# Minibinder variants against a Listeriaceae SMI1/KNR4 family protein

The target is an SMI1/KNR4 family protein from Listeriaceae.

Target sequence: MKITNKVLLENEFYLYSEHGGGPASYTITNGTLEILYGKQRLEFPYPYDPRAFTVWNAILTEAGEVFLIVGDWLDDDDYILKLSKNGTNHATVGYGLADFLVVNGDAYLLYTEEGVFHEDSDKASNGFSCYVLLKWDS

Starting binder: EILKPIDPDLDDAYEVLRQLGLEKGVLEIKAFQESDNVIIYIVNYVEDGVAKRAMIRIEDVNGEKEVSVKLSNIR

Backbone model:
Amino acid sequence: MKITNKVLLENEFYLYSEHGGGPASYTITNGTLEILYGKQRLEFPYPYDPRAFTVWNAILTEAGEVFLIVGDWLDDDDYILKLSKNGTNHATVGYGLADFLVVNGDAYLLYTEEGVFHEDSDKASNGFSCYVLLKWDS
Amino acid sequence: EILKPIDPDLDDAYEVLRQLGLEKGVLEIKAFQESDNVIIYIVNYVEDGVAKRAMIRIEDVNGEKEVSVKLSNIR
Repeated sequence: MKITNKVLLENEFYLYSEHGGGPASYTITNGTLEILYGKQRLEFPYPYDPRAFTVWNAILTEAGEVFLIVGDWLDDDDYILKLSKNGTNHATVGYGLADFLVVNGDAYLLYTEEGVFHEDSDKASNGFSCYVLLKWDS
Repeated sequence: EILKPIDPDLDDAYEVLRQLGLEKGVLEIKAFQESDNVIIYIVNYVEDGVAKRAMIRIEDVNGEKEVSVKLSNIR
């Protein structure tokens, strides 16, 4: 059994790739997102307001595309963004997203119901093991 | 597309975790069927007192396993 795609999370912003992962930094200026990752500098169009969103998860694919999970602290909604040289795709992923994985351009979105059911009822017992997994074919 | 939860043999998931050095801290493993030859495992584990998660996708291609892994903190 050979692991062909390994990703490690160490920091608040961490860019993942098929060859591992590492800390990354980003800046958004004049509608352009720049990502610094090791010796690489990646640039994508970014037409969204950076003040309303926090990047908390990101994956770089072999095709050179970046998938971002961004939070909108005003509305508690999260978004998935697929950034490429040719533009962006996006979708609202809703509330309760815990994690995601990208393989061959497909995103697998992991949701947990712990926070919702735990806060609403002492009778409803669930933990991190209450997962729903969705495949997003972008 | 919502993936179907399953209760499979966990040998493949534990082999991946062993190769990553993570098998000692495993708390729970859930599995989901993507297709006849692809299973995704979600592993809750502890490393150095920190709760973490692994998403492990294993695709069986003619007896060879292709494995994608993402490790992250539980928030």

All structures and binding effects here are model predictions, and experiments might show something different.

## The binder's strands and the target's N-terminus

The first variant swaps the binder's Asn44 to His and Val67 to Ala, and predicted binding is essentially unchanged. On strand 2, His44 keeps the hydrogen bond to the target's Tyr131 and also rests against that ring and Phe128. On strand 4, Ala67 loses the target's Met1 but still touches Ile3 and pairs with the target's backbone, which needs no particular side chain. Neither swap is kept.

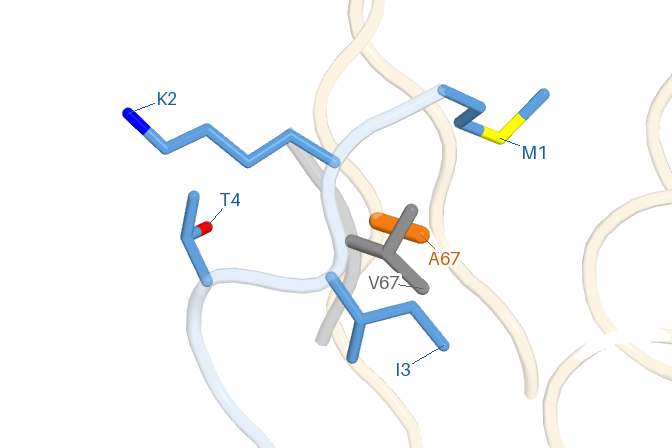
Val67 to Ala beside the target's Met1, Lys2, Ile3 and Thr4, with the old side chain gray, the new one orange and target residues blue. Throughout, dashed lines are the polar contacts of just the one model drawn; a bond that most other predictions lack is treated as absent in the text.

Swapping Phe32 to Met and Ile58 to Tyr also has no clear predicted effect. Met32, on strand 1, covers the target's Tyr131 and Leu133 as the phenylalanine does, so a flexible hydrophobic chain seems an adequate substitute for the ring. Position 58 makes no lasting contact either way. The starting design stands.

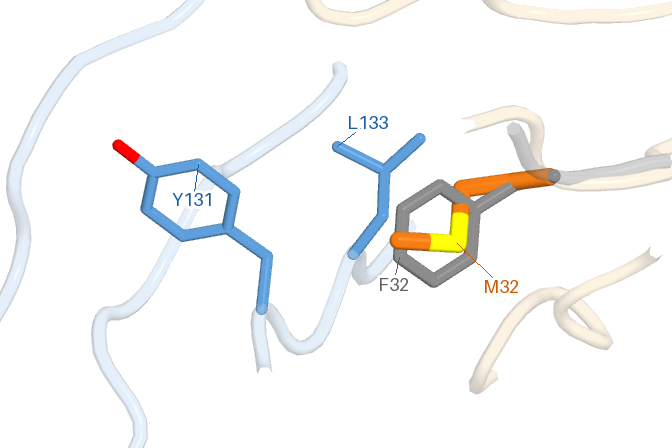
Phe32 to Met, with the target's Tyr131 and Leu133.

A variant with Leu3 to Tyr, Glu28 to Asn, Glu34 to Phe and Val69 to Gln underperforms in silico. Tyr3 keeps its backbone pairing with the target's Leu133 and reaches Tyr108. Phe34 lies against the target's Val103 and Tyr108, but cannot reproduce glutamate's hydrogen bond to Tyr108 or salt bridge to Lys135. Asn28 loses the hydrogen bond to the target's Ser129, and Gln69 the backbone pairing with Asn5 and Val7. The binder shifts, and the cost cannot be assigned to any one swap.

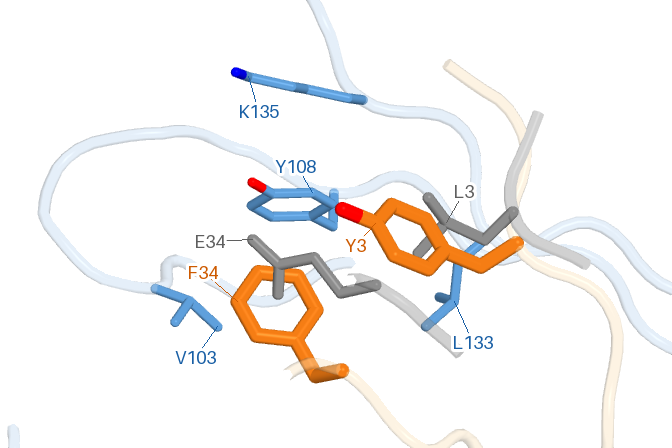
Leu3 to Tyr and Glu34 to Phe, with the target's Val103, Tyr108, Leu133 and Lys135.

## The Ser129 loop and the Val103 patch

Lys30 to Phe, alone on strand 1, gives a predicted gain. The lysine only grazes the target's Ser129 and Tyr131, whereas the ring settles against both and against Cys130. The likely benefit is that a loose contact becomes a close one. This variant is now the best design so far.

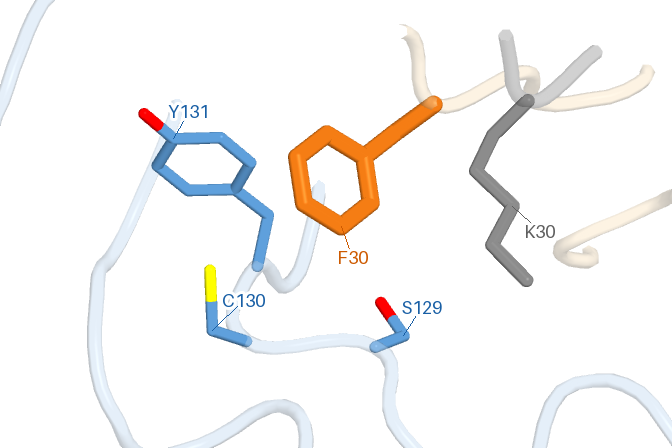
Lys30 to Phe, with the target's Ser129, Cys130 and Tyr131.

With Ile2 to Leu and Arg57 to Phe, the calculation shows no preference, and the pair is dropped. Leu2 sits against the target's Leu134 just as isoleucine does. On strand 3, Phe57 gives up arginine's hydrogen bond to the target's Tyr108 but still covers that residue and Val103, suggesting that covering this patch matters more than the bond.

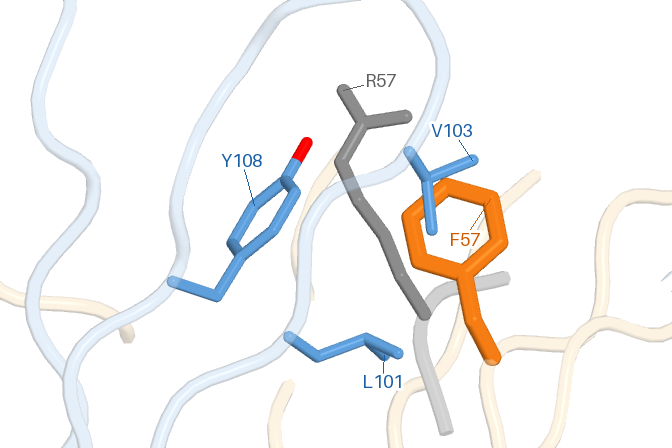
Arg57 to Phe, with the target's Leu101, Val103 and Tyr108.

The next variant combines Glu1 to Met, Val46 to Leu, Arg57 to Phe and Val67 to Glu, and is predicted to bind better. Met1 keeps the backbone hydrogen bond to the target's Lys135 and now also lies against it. As the binder shifts, its Leu3 gains contact with the target's Leu134 and Lys135. Phe57 again covers the target's Val103 and Tyr108, while positions 46 and 67 have no stable contact before or after. A snugger N-terminal tail may explain the gain, but no swap is isolated. All four enter the best design so far.

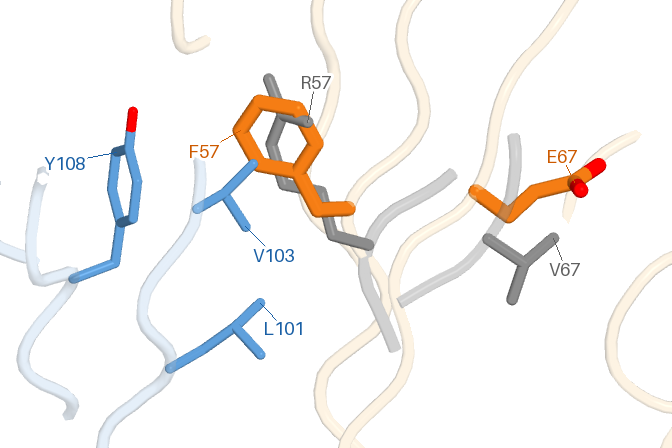
Arg57 to Phe and Val67 to Glu, with the target's Leu101, Val103 and Tyr108.

## The binder's sheet and N-terminal tail

For Phe32 to Pro, the predicted effect is negative. Proline leaves the target's Tyr131 and Leu133, which both phenylalanine and methionine reach. The binder's Gln33 picks up Leu133, but its Glu34 loses hold of the target's Tyr108 and Lys135. Proline lacks a backbone NH and fits poorly in strands, so it probably distorts this stretch as well as removing a hydrophobic contact.

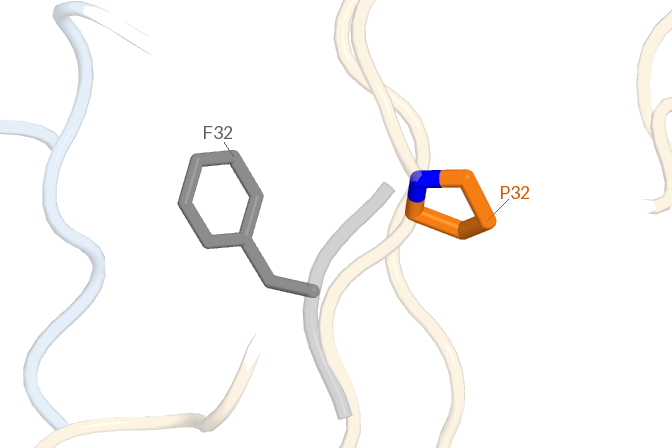
Phe32 to Pro, with the old binder overlaid on the new pose and no target residue near enough to draw.

Swapping the binder's Met1 to Glu, Asn44 to Leu, Arg53 to Tyr and Val69 to Phe brings a large predicted loss. The model cannot place this binder reliably, so there are no new contacts to interpret. In the best design so far, Asn44 and Arg53 both hydrogen-bond to the target's Tyr131, and replacing them together may contribute. Beforehand, Met1 lies against the target's Lys135 and Val69 only brushes Leu101. The cause remains unresolved.

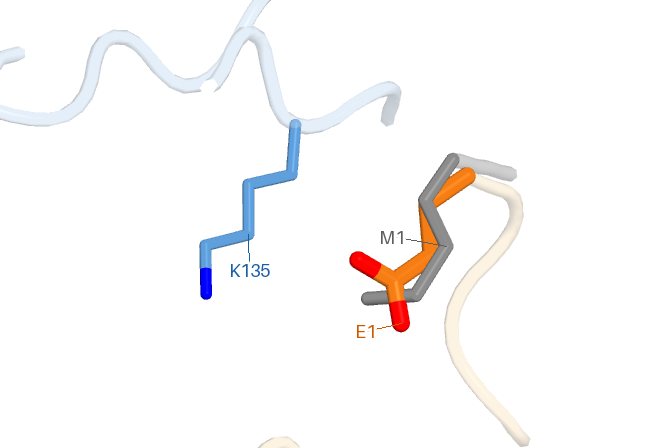
The binder's Met1 to Glu, with the target's Lys135.

Ile2 to Val together with Ile42 to Met is disfavored by the calculation. Val2 still touches the target's Leu134. Met42, on strand 2, retains the target's Tyr131 but loses Leu110. The binder shifts, separating its Leu3 from the target's Leu134 and breaking the hydrogen bond from its Arg53 to Tyr131. Branched isoleucine may span Leu110 and Tyr131 better than methionine does, although Val2 could share the blame.

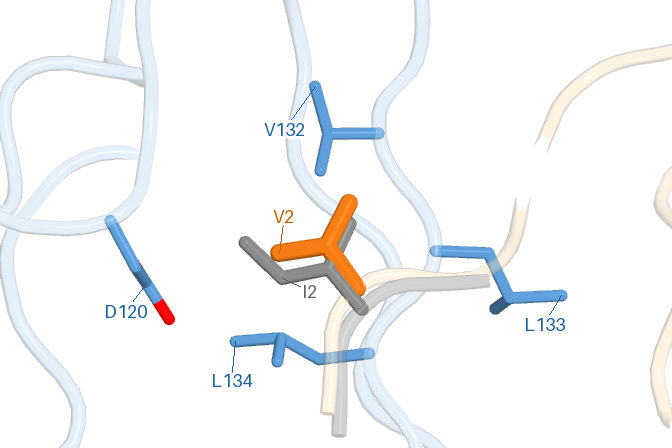
Ile2 to Val, with the old binder overlaid on the new pose and the target's Asp120, Val132, Leu133 and Leu134.

## The core around Leu101 and Tyr108

Met55 to Arg, on strand 3, is predicted to bind much worse. Methionine lies across the target's Asp99, Phe100, Leu101 and Leu110. Arginine forms a salt bridge with Asp99 and a hydrogen bond to the Phe100 backbone, but abandons both leucines. The binder moves, and its Lys70 loses the target's Tyr16. The new polar bonds apparently cannot repay the loss of hydrophobic packing in the middle of the interface.

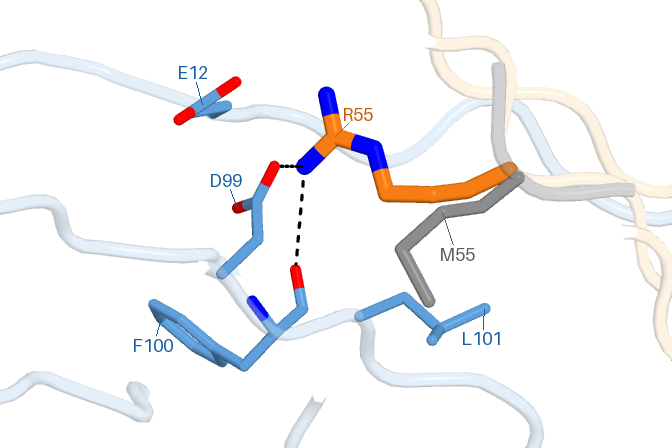
Met55 to Arg, with the old binder overlaid on the new pose and the target's Glu12, Asp99, Phe100 and Leu101.

A variant carrying Ile42 to Val, Met55 to Phe, Ser68 to Phe and Ser72 to Phe shows a predicted loss. The shorter Val42 keeps the target's Leu110 but not Tyr131, the reverse of Met42. Phe55 retains the target's Asp99 and both leucines but misses Phe100. Neither new ring on strand 4 finds a steady partner, and Ser72's hydrogen bond to the target's Asp99 is gone. With the binder also displaced, several small misfits may be adding up.

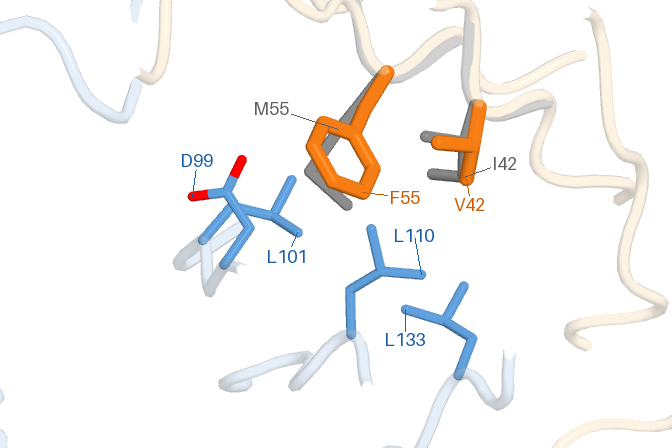
Met55 to Phe and Ile42 to Val, with the old binder overlaid on the new pose and the target's Asp99, Leu101, Leu110 and Leu133.

The single swap Ile40 to Gly underperforms badly in silico. Isoleucine, on strand 2, nestles against the target's Tyr108 and Leu133. Glycine has no side chain to do this, and the binder adopts a different pose altogether. Ile40 therefore looks like an anchor, though glycine's flexibility may also weaken the strand itself.

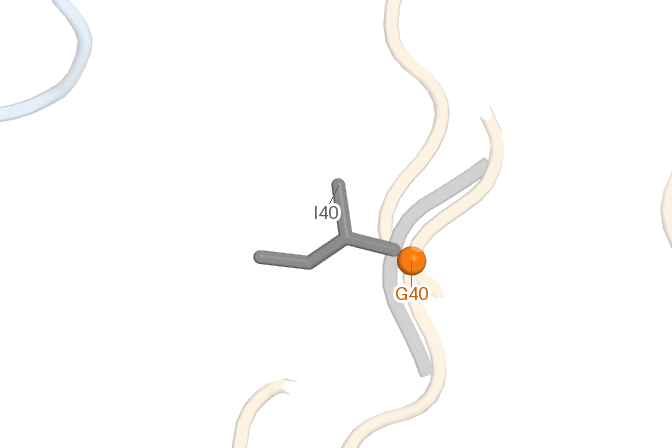
Ile40 to Gly, with the old binder overlaid on the new pose and no target residue within drawing range.

## Around Lys135, Tyr131 and Asp99

Glu34 to Asp leaves predicted binding about level and is not adopted. The shorter acid still hydrogen-bonds to the target's Tyr108 and forms the salt bridge with Lys135. The carboxylate seems to matter more than the length of the chain carrying it.

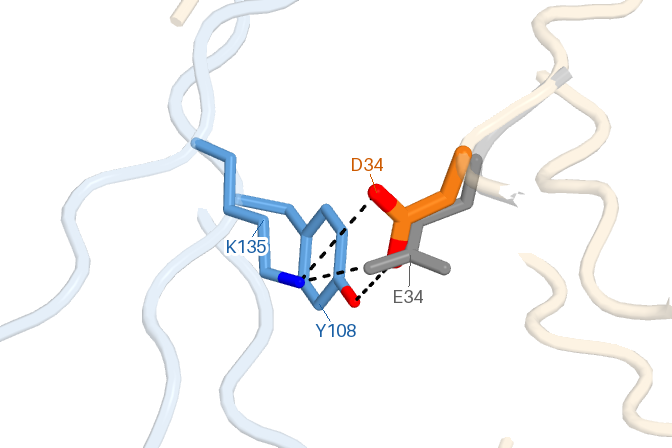
Glu34 to Asp, with the target's Tyr108 and Lys135.

Leu3 to Val with Phe57 to Tyr outperforms the best design so far in silico, and takes its place. Val3 keeps its packing and backbone pairing with the target's Leu133, but gives up Tyr108, Leu134 and Lys135. Tyr57 covers the target's Val103 and Tyr108 as before, and the binder's Arg53 moves against the target's Asp99. These contacts do not readily explain the gain. Valine's preference for extended backbone might help the tail pair, but the two swaps are not tested separately.

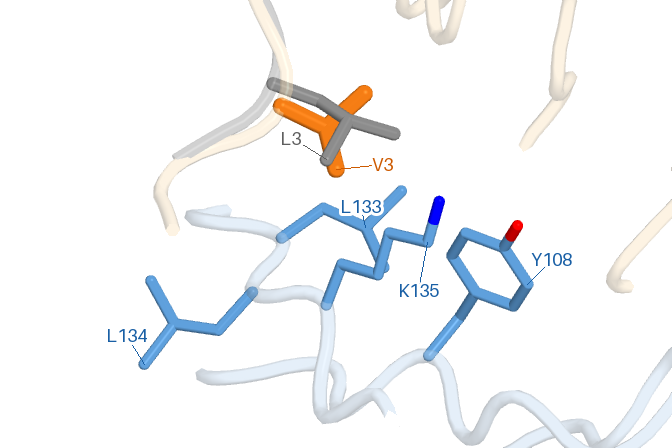
Leu3 to Val, with the target's Tyr108, Leu133, Leu134 and Lys135.

Phe30 to Asn produces neither a predicted gain nor a loss, so phenylalanine stays. By now the ring touches only the target's Tyr131, while asparagine contacts both Tyr131 and Ser129, hydrogen-bonding to the serine. This refines the Lys30 result: the site appears to reward close contact, whether from an aromatic or a small polar side chain.

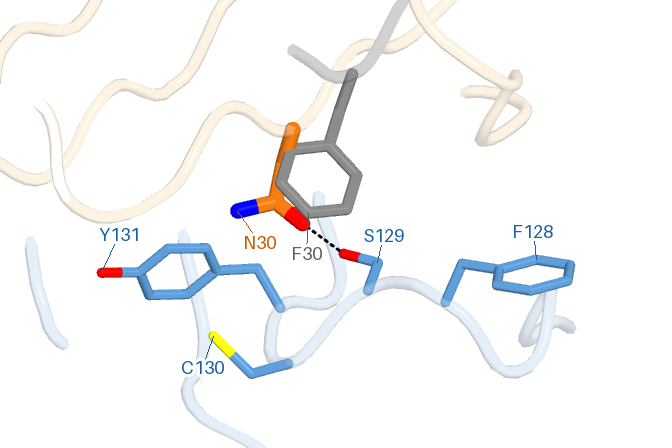
Phe30 to Asn, with the target's Phe128, Ser129, Cys130 and Tyr131.

The calculation disfavors Arg53 to Ala. From strand 3, arginine forms a salt bridge with the target's Asp99 and hydrogen-bonds to Tyr131 and the Ala98 backbone. Alanine reaches none of them. As the only swap here, it points to a real contribution in the model from the long, positive side chain linking these sites.

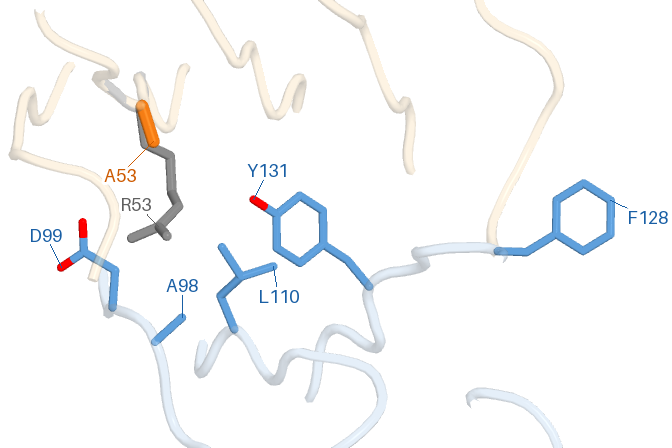
Arg53 to Ala, with the target's Ala98, Asp99, Leu110, Phe128 and Tyr131.

Glu59 to Asp and Arg75 to Lys are neutral in silico and are not retained. Glu59 merely skims the target's Asn104, and aspartate falls short of it. Position 75 has no stable contact with either side chain. Both swaps conserve charge at the periphery, where little change would be expected.

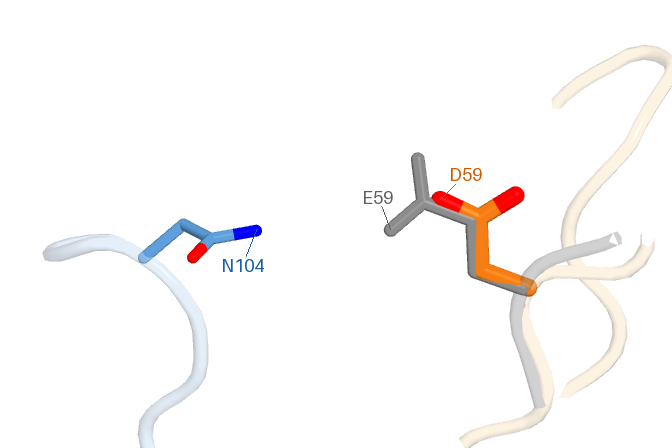
Glu59 to Asp, with the target's Asn104.

## The whole interface

The best design overall is the variant that introduces Val3 and Tyr57, and it also inherits Met1, Phe30, Leu46 and Glu67. It is predicted to bind far better than the start, with a confidently modelled interface.

Final binder: MIVKPIDPDLDDAYEVLRQLGLEKGVLEIFAFQESDNVIIYIVNYLEDGVAKRAMIYIEDVNGEKEESVKLSNIR

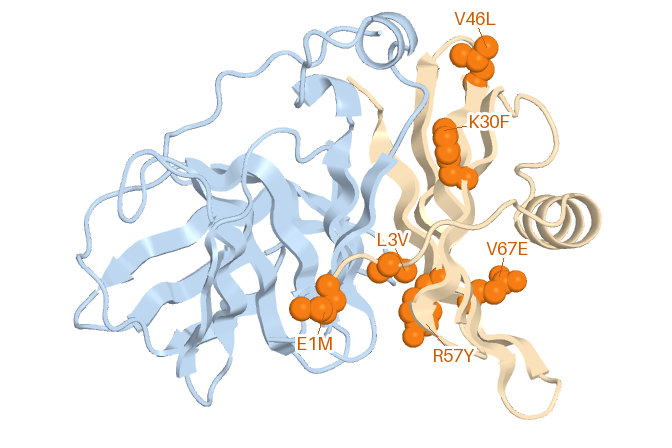
The final complex, with the target pale blue, the binder pale orange and side chains that differ from the start as orange spheres.

The predictions favor a hydrophobic sheet face laid over the target's Leu101, Tyr108, Leu110, Tyr131 and Leu133. On the binder, that means isoleucine at 40 and 42, methionine at 55, and phenylalanine or methionine at 32. An aromatic at 57 suits the target's Val103 and Tyr108, while position 30 accepts phenylalanine or asparagine. The binder's first three residues pair with the target's Leu133 to Lys135, and are all hydrophobic in the best design. The starting contacts with the target's N-terminus do not persist.

Around this core, the calculations favor complementary polar groups: an acid at 34 for the target's Tyr108 and Lys135, and arginine at 53 for Asp99 and Tyr131. The best design also keeps Lys70 and Ser72 against the target's Asp99 and Asn44 against Tyr131, though none of these is tested alone. The predictions argue against proline at 32, glycine at 40, alanine at 53 and arginine at 55, where even a new salt bridge does not appear to make up for lost hydrophobic packing.